The target is a tetratricopeptide repeat protein from a Planctomycetota bacterium.

Target sequence: MSDAALEHYKGGLALYGEGKYTLAVVEYDKALALKPEWSDVLQAKGMAQMHSGKLEQALATLKRVTELAPEDPLAFTSLSMAYVRLENIEEAEKAQAQARLLSWKQELKTNPDAPRPDDGGMAVQQ

Starting binder sequence: MKEELLKEIAEEVAKSLERVKKLYKSGEISDEKYRIIILQLKDVLRELEKYSGIERIIEELESQ

Backbone model:
Amino acid sequence: MSDAALEHYKGGLALYGEGKYTLAVVEYDKALALKPEWSDVLQAKGMAQMHSGKLEQALATLKRVTELAPEDPLAFTSLSMAYVRLENIEEAEKAQAQARLLSWKQELKTNPDAPRPDDGGMAVQQ
Amino acid sequence: MKEELLKEIAEEVAKSLERVKKLYKSGEISDEKYRIIILQLKDVLRELEKYSGIERIIEELESQ
């Protein structure tokens, strides 16, 4: 028997792939009503909101994703893009630096010898 | 708009694509999770395409 939240998520992804972003958000919200802290769905919702031009909503959604999935580089890459869309370059740079650090940490899980990213900065903290 | 920041975002997307493909091949993520992540990464690239000049950066990354 399929999980109802998963079926709503899958329906939203299909609509998203068709470019029907507002309808995708409706389905994602149905999934989130059943599983409110499902970060994958929130991530998809934030991207759909960004594509449909709802930039402040996308920012709020994607910030929540970084709180729920603080080790996921995609969460911070997406957040950075939302900040770029909002022309907040300072915050976009901070989010992207975090994404770069997290991307390296993820690589270590499948390649323990992955070299630390060469950045000239020392500001990234985790 | 900083062109360097957009290049860094595109580069992180490319790295994430490589990592996700490796995880999928090793069986560490399901088919469904793989499809979701690939779709989300491609969407970041689509957002980047809205900016002048970034298309050349994306093409360079895809040619590697």

All structures and effects on binding here are computational predictions, not measurements.

Problem: The starting binder is the first template. Its Arg19 hydrogen-bonds to target Ser103 and rests against Gln106. What does R19K do?

Solution: It is predicted to diminish binding sharply. No reliable pose emerges, but lysine probably cannot reproduce the hydrogen bonds of arginine's guanidinium group.

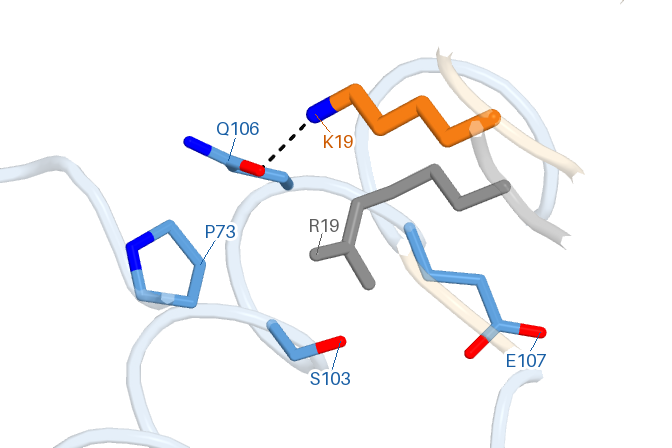
R19K near target Ser103 and Gln106, with the old side chain gray, the new one orange and target residues blue. Here and below, any dashes link polar atoms that lie close in one sampled model; the description keeps to bonds found in a majority of the models.

Problem: Binder Tyr51, in a loop, lies against target Met81, Val84 and Arg85. How does Y51W fare?

Solution: Predicted binding diminishes, and the binder's placement becomes uncertain. The larger indole may not fit this patch.

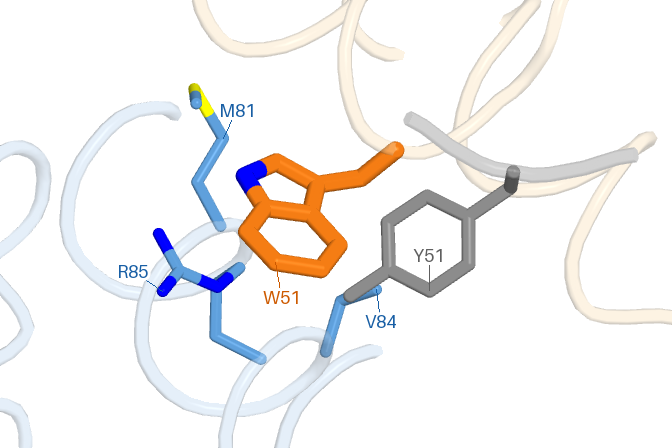
Y51W beside target Met81, Val84 and Arg85.

Problem: Gln40, on the binder's second helix, touches target Gln43 and Leu74. What follows from Q40I?

Solution: The mutation is predicted to diminish binding. With no dependable structure, one guess is that this partly polar site prefers a flexible amide to a branched hydrocarbon.

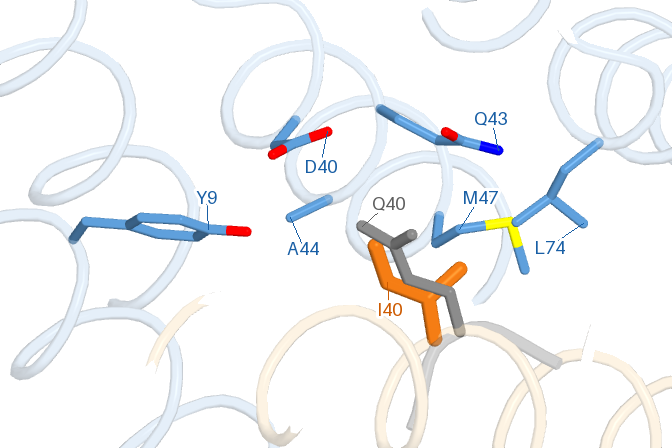
Q40I near target Asp40, Gln43 and Leu74.

Problem: On the binder's first helix, Ile9 meets target Met81 and Gln96, while Leu23 has no steady contact. What about I9L+L23H?

Solution: Together they diminish predicted binding. The candidate has no trustworthy pose, and neither mutation can be singled out.

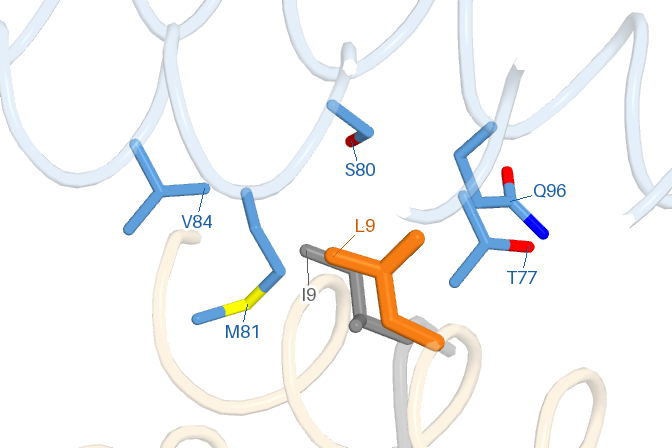
I9L near target Met81 and Gln96.

Problem: Binder Gln40 touches target Gln43 and Leu74. Binder Glu47 lies against target Met50, His51 and Met81, hydrogen-bonding to His51 and forming a salt bridge with Arg85. What does Q40Y+E47Y do?

Solution: Binding is predicted to diminish greatly, with no clear docking arrangement. Two bulky rings and a lost charge are plausible causes that this pair cannot separate.

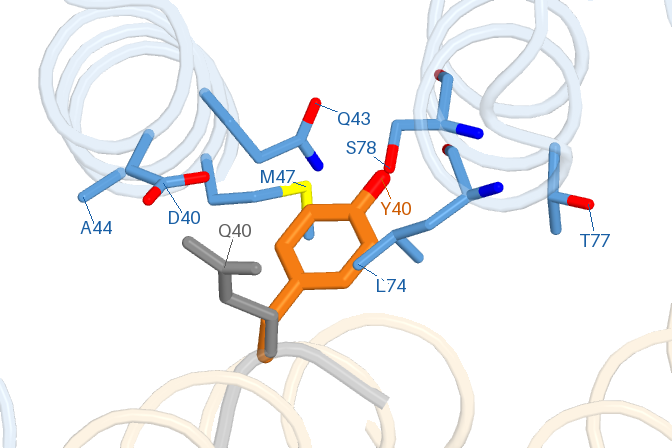
Q40Y, laid onto the earlier design's pose, near target Gln43, Met47 and Leu74.

Problem: Val44, on the binder's second helix, only grazes target Met47, Leu74, Thr77 and Ser78. How does V44I fare?

Solution: It is predicted to boost binding and becomes the template. Ile44 settles against target Met47, Thr77 and Met81, although binder Arg46 loses touch with target His51. The extra methyl group likely fills spare room on a mostly nonpolar surface.

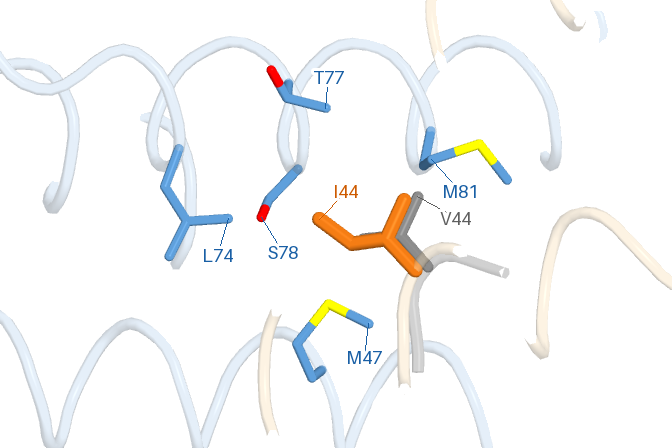
V44I among target Met47, Thr77 and Met81.

Problem: Leu5, on the binder's first helix, sits against target Val84, Ala92, Glu93 and Gln96. What happens with L5Q?

Solution: Predicted binding diminishes steeply. The pose is unresolved, but a polar amide probably suits the hydrocarbon of target Val84 and Ala92 poorly.

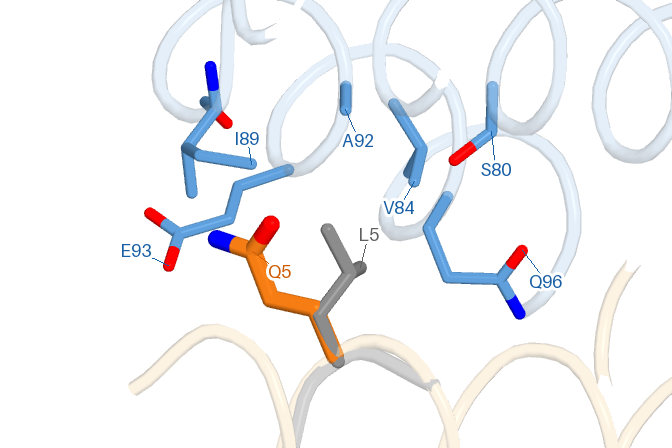
L5Q, laid onto the earlier design's pose, near target Val84, Ala92 and Glu93.

Problem: Glu12, on the binder's first helix, touches target Ala99 and hydrogen-bonds to Ser103. What does E12V bring?

Solution: It boosts predicted binding and is carried forward. Val12 nestles against target Ala99, Arg100 and Ser103, suggesting that compact nonpolar packing outweighs the hydrogen bond. Binder Lys15 also gains a salt bridge to target Glu107, while other contacts come and go.

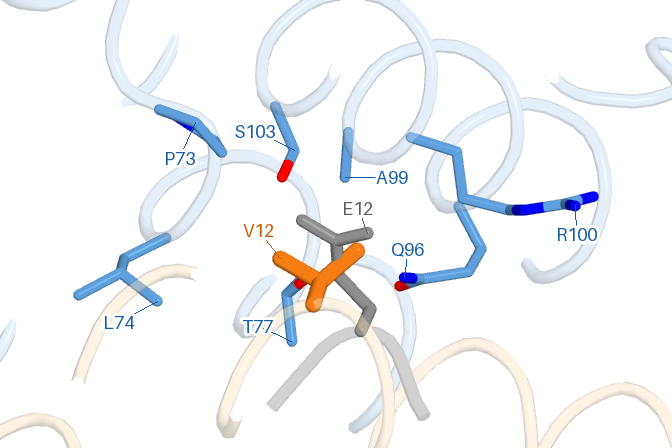
E12V beside target Ala99, Arg100 and Ser103.

Problem: Binder Glu47 still contacts target Met50, His51, Met81 and Arg85. What is the effect of E47D?

Solution: The change is predicted to diminish binding. Asp47 keeps target Met81 and the Arg85 salt bridge but loses Met50 and His51, so length seems to matter as well as charge.

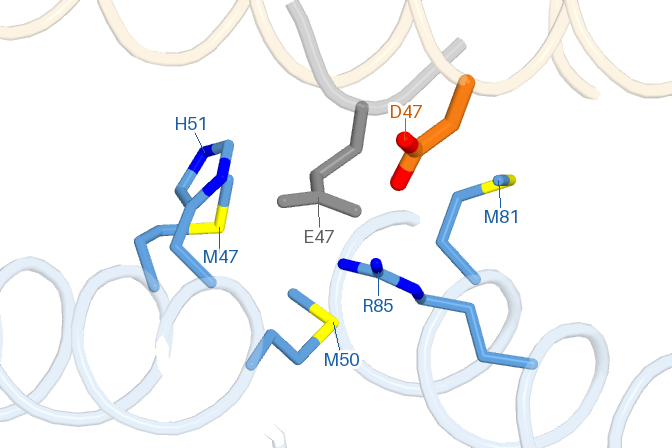
E47D near target Met50, His51, Met81 and Arg85.

Problem: Binder Leu5 remains against target Val84, Ala92, Glu93 and Gln96. How does L5V fare?

Solution: This candidate is predicted to boost binding and takes over as the template. Val5 touches only target Ala92 and Glu93, but binder Lys2 now reaches target Ile89, and binder Ile9 reaches target Ser80. A smaller, still nonpolar residue may let the helix seat better.

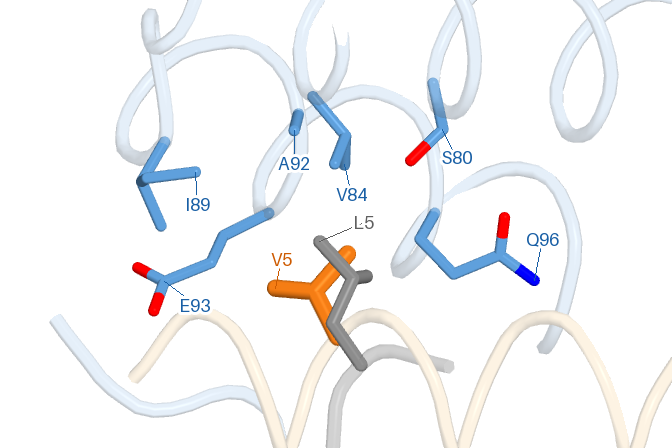
L5V near target Ile89, Ala92 and Glu93.

Problem: In this template, binder Glu47 hydrogen-bonds to target His51 and contacts Met50, Met81 and Arg85. What does E47D do here?

Solution: Again, predicted binding diminishes. Asp47 still touches target His51, Met81 and Arg85, but loses Met50 and the hydrogen bond, probably for lack of reach.

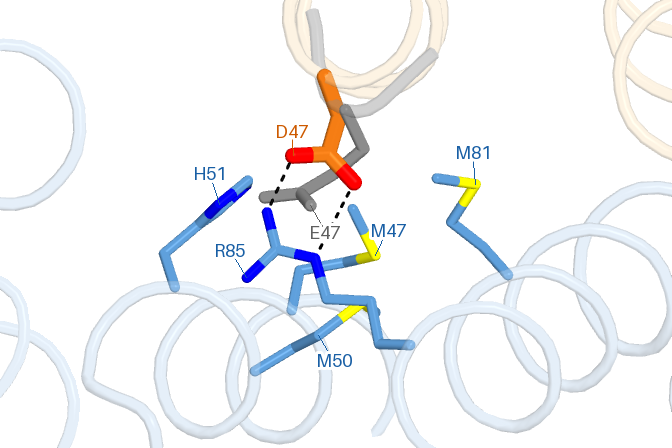
E47D beside target Met50, His51 and Arg85.

Problem: Binder Glu4 has no steady partner, and binder Ile37 just brushes target Leu74. What comes of E4L+I37V?

Solution: Predicted binding is essentially unchanged, and the template stays. Neither new residue holds a lasting target contact, which likely explains the indifference.

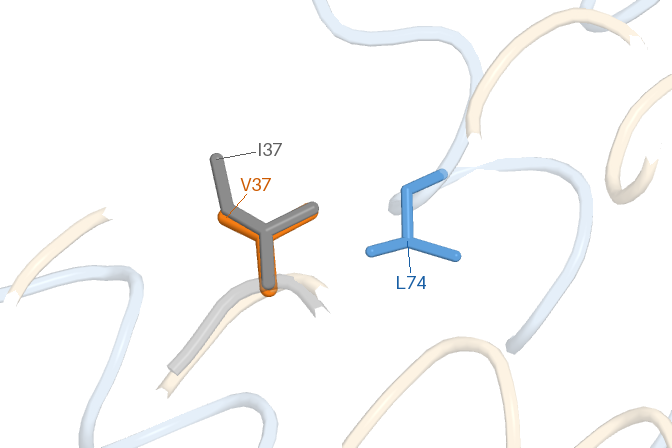
I37V near target Leu74.

Problem: On the binder's second helix, Leu41 touches target Leu74, and Asp43 leans on and hydrogen-bonds to target Tyr16. What does L41V+D43A do?

Solution: The pair is predicted to boost binding, and both mutations enter the template. Val41 only skims target Leu74, Ala43 meets target Met47, and binder Arg46 gains a hydrogen bond to target Tyr21. Smaller side chains may ease the fit, though neither earns the credit alone.

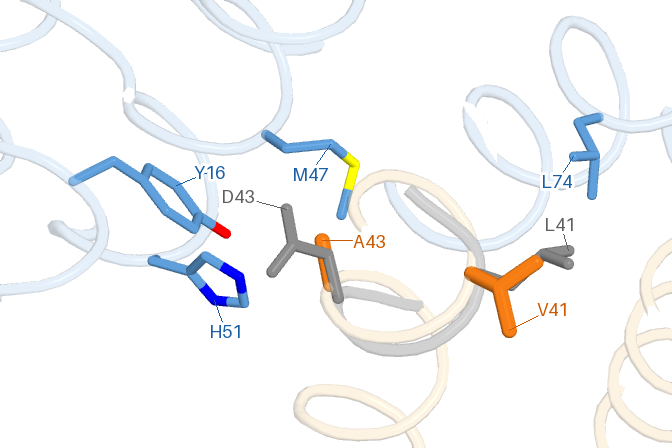
L41V+D43A near target Tyr16, Met47 and Leu74.

Problem: Binder Val41 now makes only glancing contact with target Leu74. What about V41W?

Solution: Binding is predicted to diminish. Trp41 presses on target Leu74, Thr77 and Ser78, but binder Gln40 and Ala43 lose their contacts with target Gln43 and Met47. The ring may gain its place at its neighbors' expense.

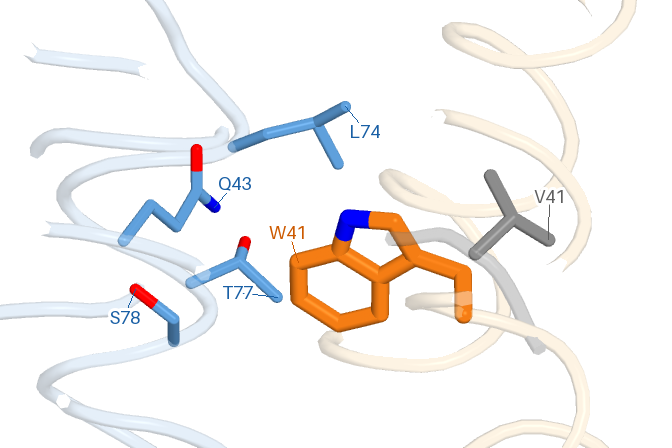
V41W against target Leu74, Thr77 and Ser78.

Problem: Glu4, early in the binder's first helix, holds no regular target contact. How does E4R fare?

Solution: Predicted binding stays about level, so the mutation is not kept. Arg4 forms a salt bridge with target Glu93, perhaps too exposed to water to add much.

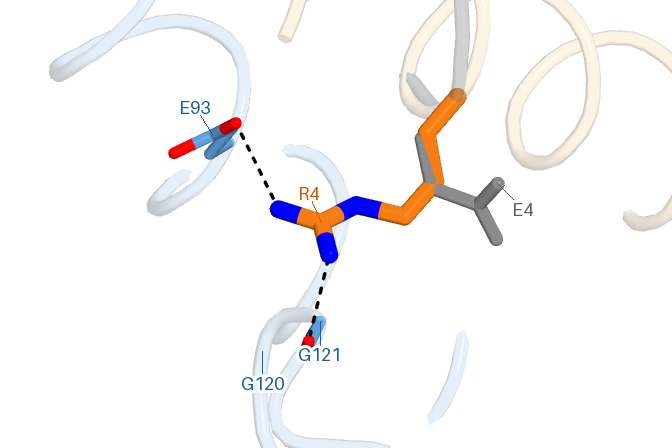
E4R near target Glu93.

Problem: Binder Glu8 makes a backbone hydrogen bond to target Gln96, forms a salt bridge with Arg100 and sits near the like-charged Asp119. What does E8Q do?

Solution: Computed binding is much the same, and the template stands. Gln8 keeps the hydrogen bond and still rests on target Arg100. Losing both an attraction and a repulsion may roughly cancel out.

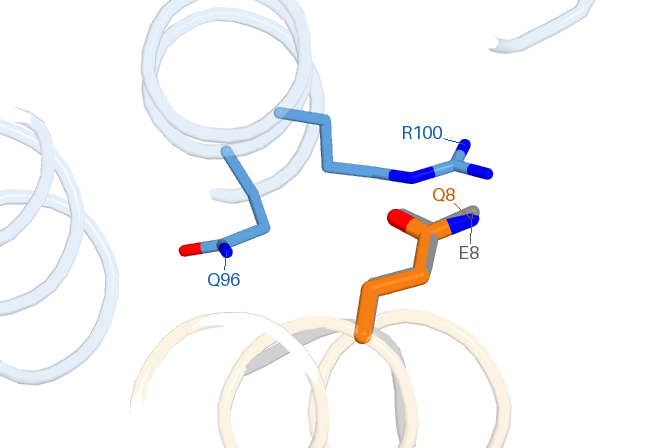
E8Q beside target Gln96 and Arg100.

Problem: Binder Gln40 touches target Gln43, while binder Glu47 engages target Met50, His51, Met81 and Arg85. What follows from Q40K+E47D?

Solution: The pair is predicted to diminish binding severely. Lys40 forms salt bridges with target Asp40 and Asp72, but binder Lys33 loses its bridge to that same Asp40, and Asp47 has none to target Arg85. E47D alone costs less on earlier templates, so Lys40 may add to the harm.

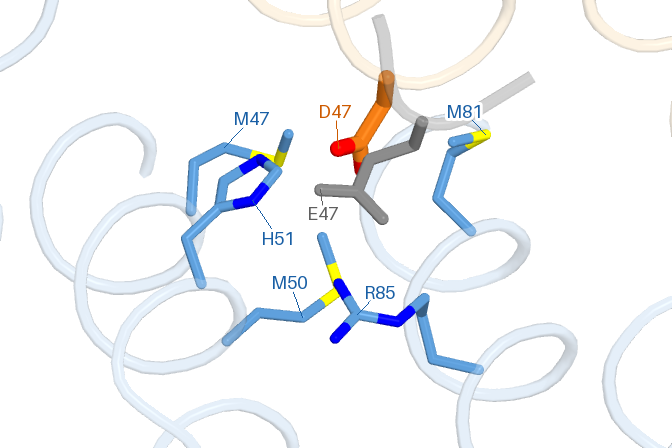
E47D among target Met47, His51, Met81 and Arg85.

Problem: Binder Ala43 rests against target Met47. What happens with A43F?

Solution: It diminishes predicted binding. Phe43 instead contacts target Leu13, Tyr16 and Gly17, while binder Leu39 loses target Leu13 and binder Lys33 loses target Asp40. The bulk likely disturbs how the second helix sits.

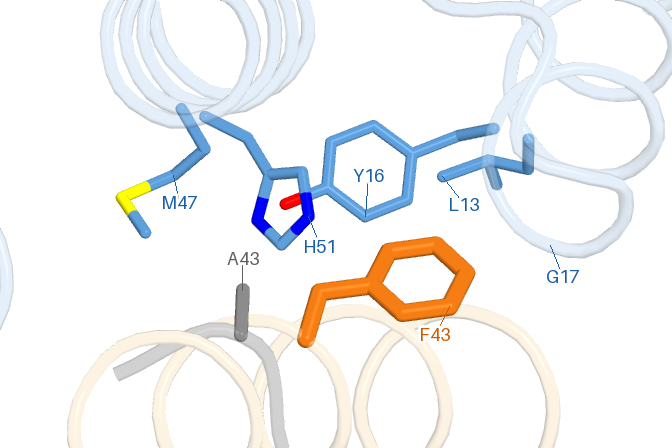
A43F near target Leu13, Tyr16, Gly17 and Met47.

Problem: Leu6, on the binder's first helix, touches target Met81. How does L6V fare?

Solution: The mutation is predicted to diminish binding. Val6 loses target Met81 and scarcely reaches Val84, which binder Tyr51 also stops touching. Valine is probably too short here.

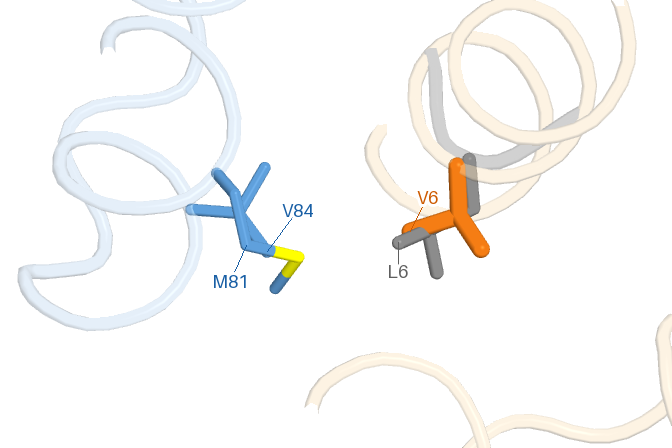
L6V near target Met81 and Val84.

The best design overall carries L5V+E12V+L41V+D43A+V44I, a set predicted to boost binding greatly over the start, with a confidently modelled interface.

Final binder sequence: MKEEVLKEIAEVVAKSLERVKKLYKSGEISDEKYRIIILQVKAILRELEKYSGIERIIEELESQ

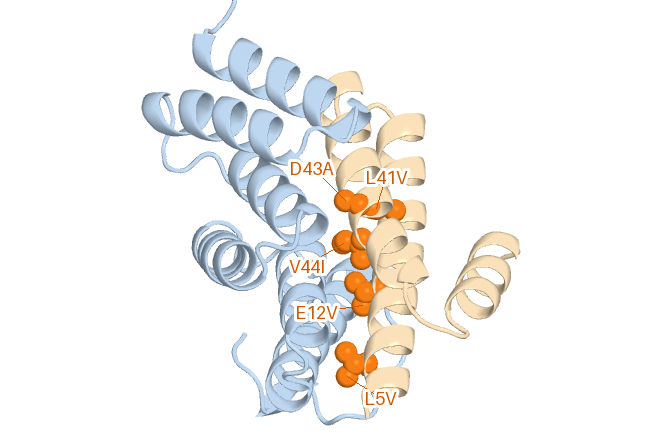
The final complex, with the target pale blue, the binder pale orange and side chains that differ from the start as orange spheres.

The predictions favor a binder that surrounds target Met81 with Leu6, Ile9, Leu48 and Tyr51, and places Ile44 against target Thr77. They also favor compact nonpolar side chains: valine at binder positions 5 and 12, and Val41 with Ala43 as a pair. Among the binder's polar residues, they prefer Arg19 near target Gln106, Gln40 against target Gln43, and Glu47, long enough to engage target Met50, His51 and Arg85 together.

In the binder, they argue against large rings at 41 and 43, tryptophan at 51, glutamine at 5, lysine at 19, isoleucine at 40, and shorter side chains at 6 or 47. Positions 4, 8 and 37 tolerate the mutations tried. On this target, a new contact appears to help most when the side chain is sized to the space available.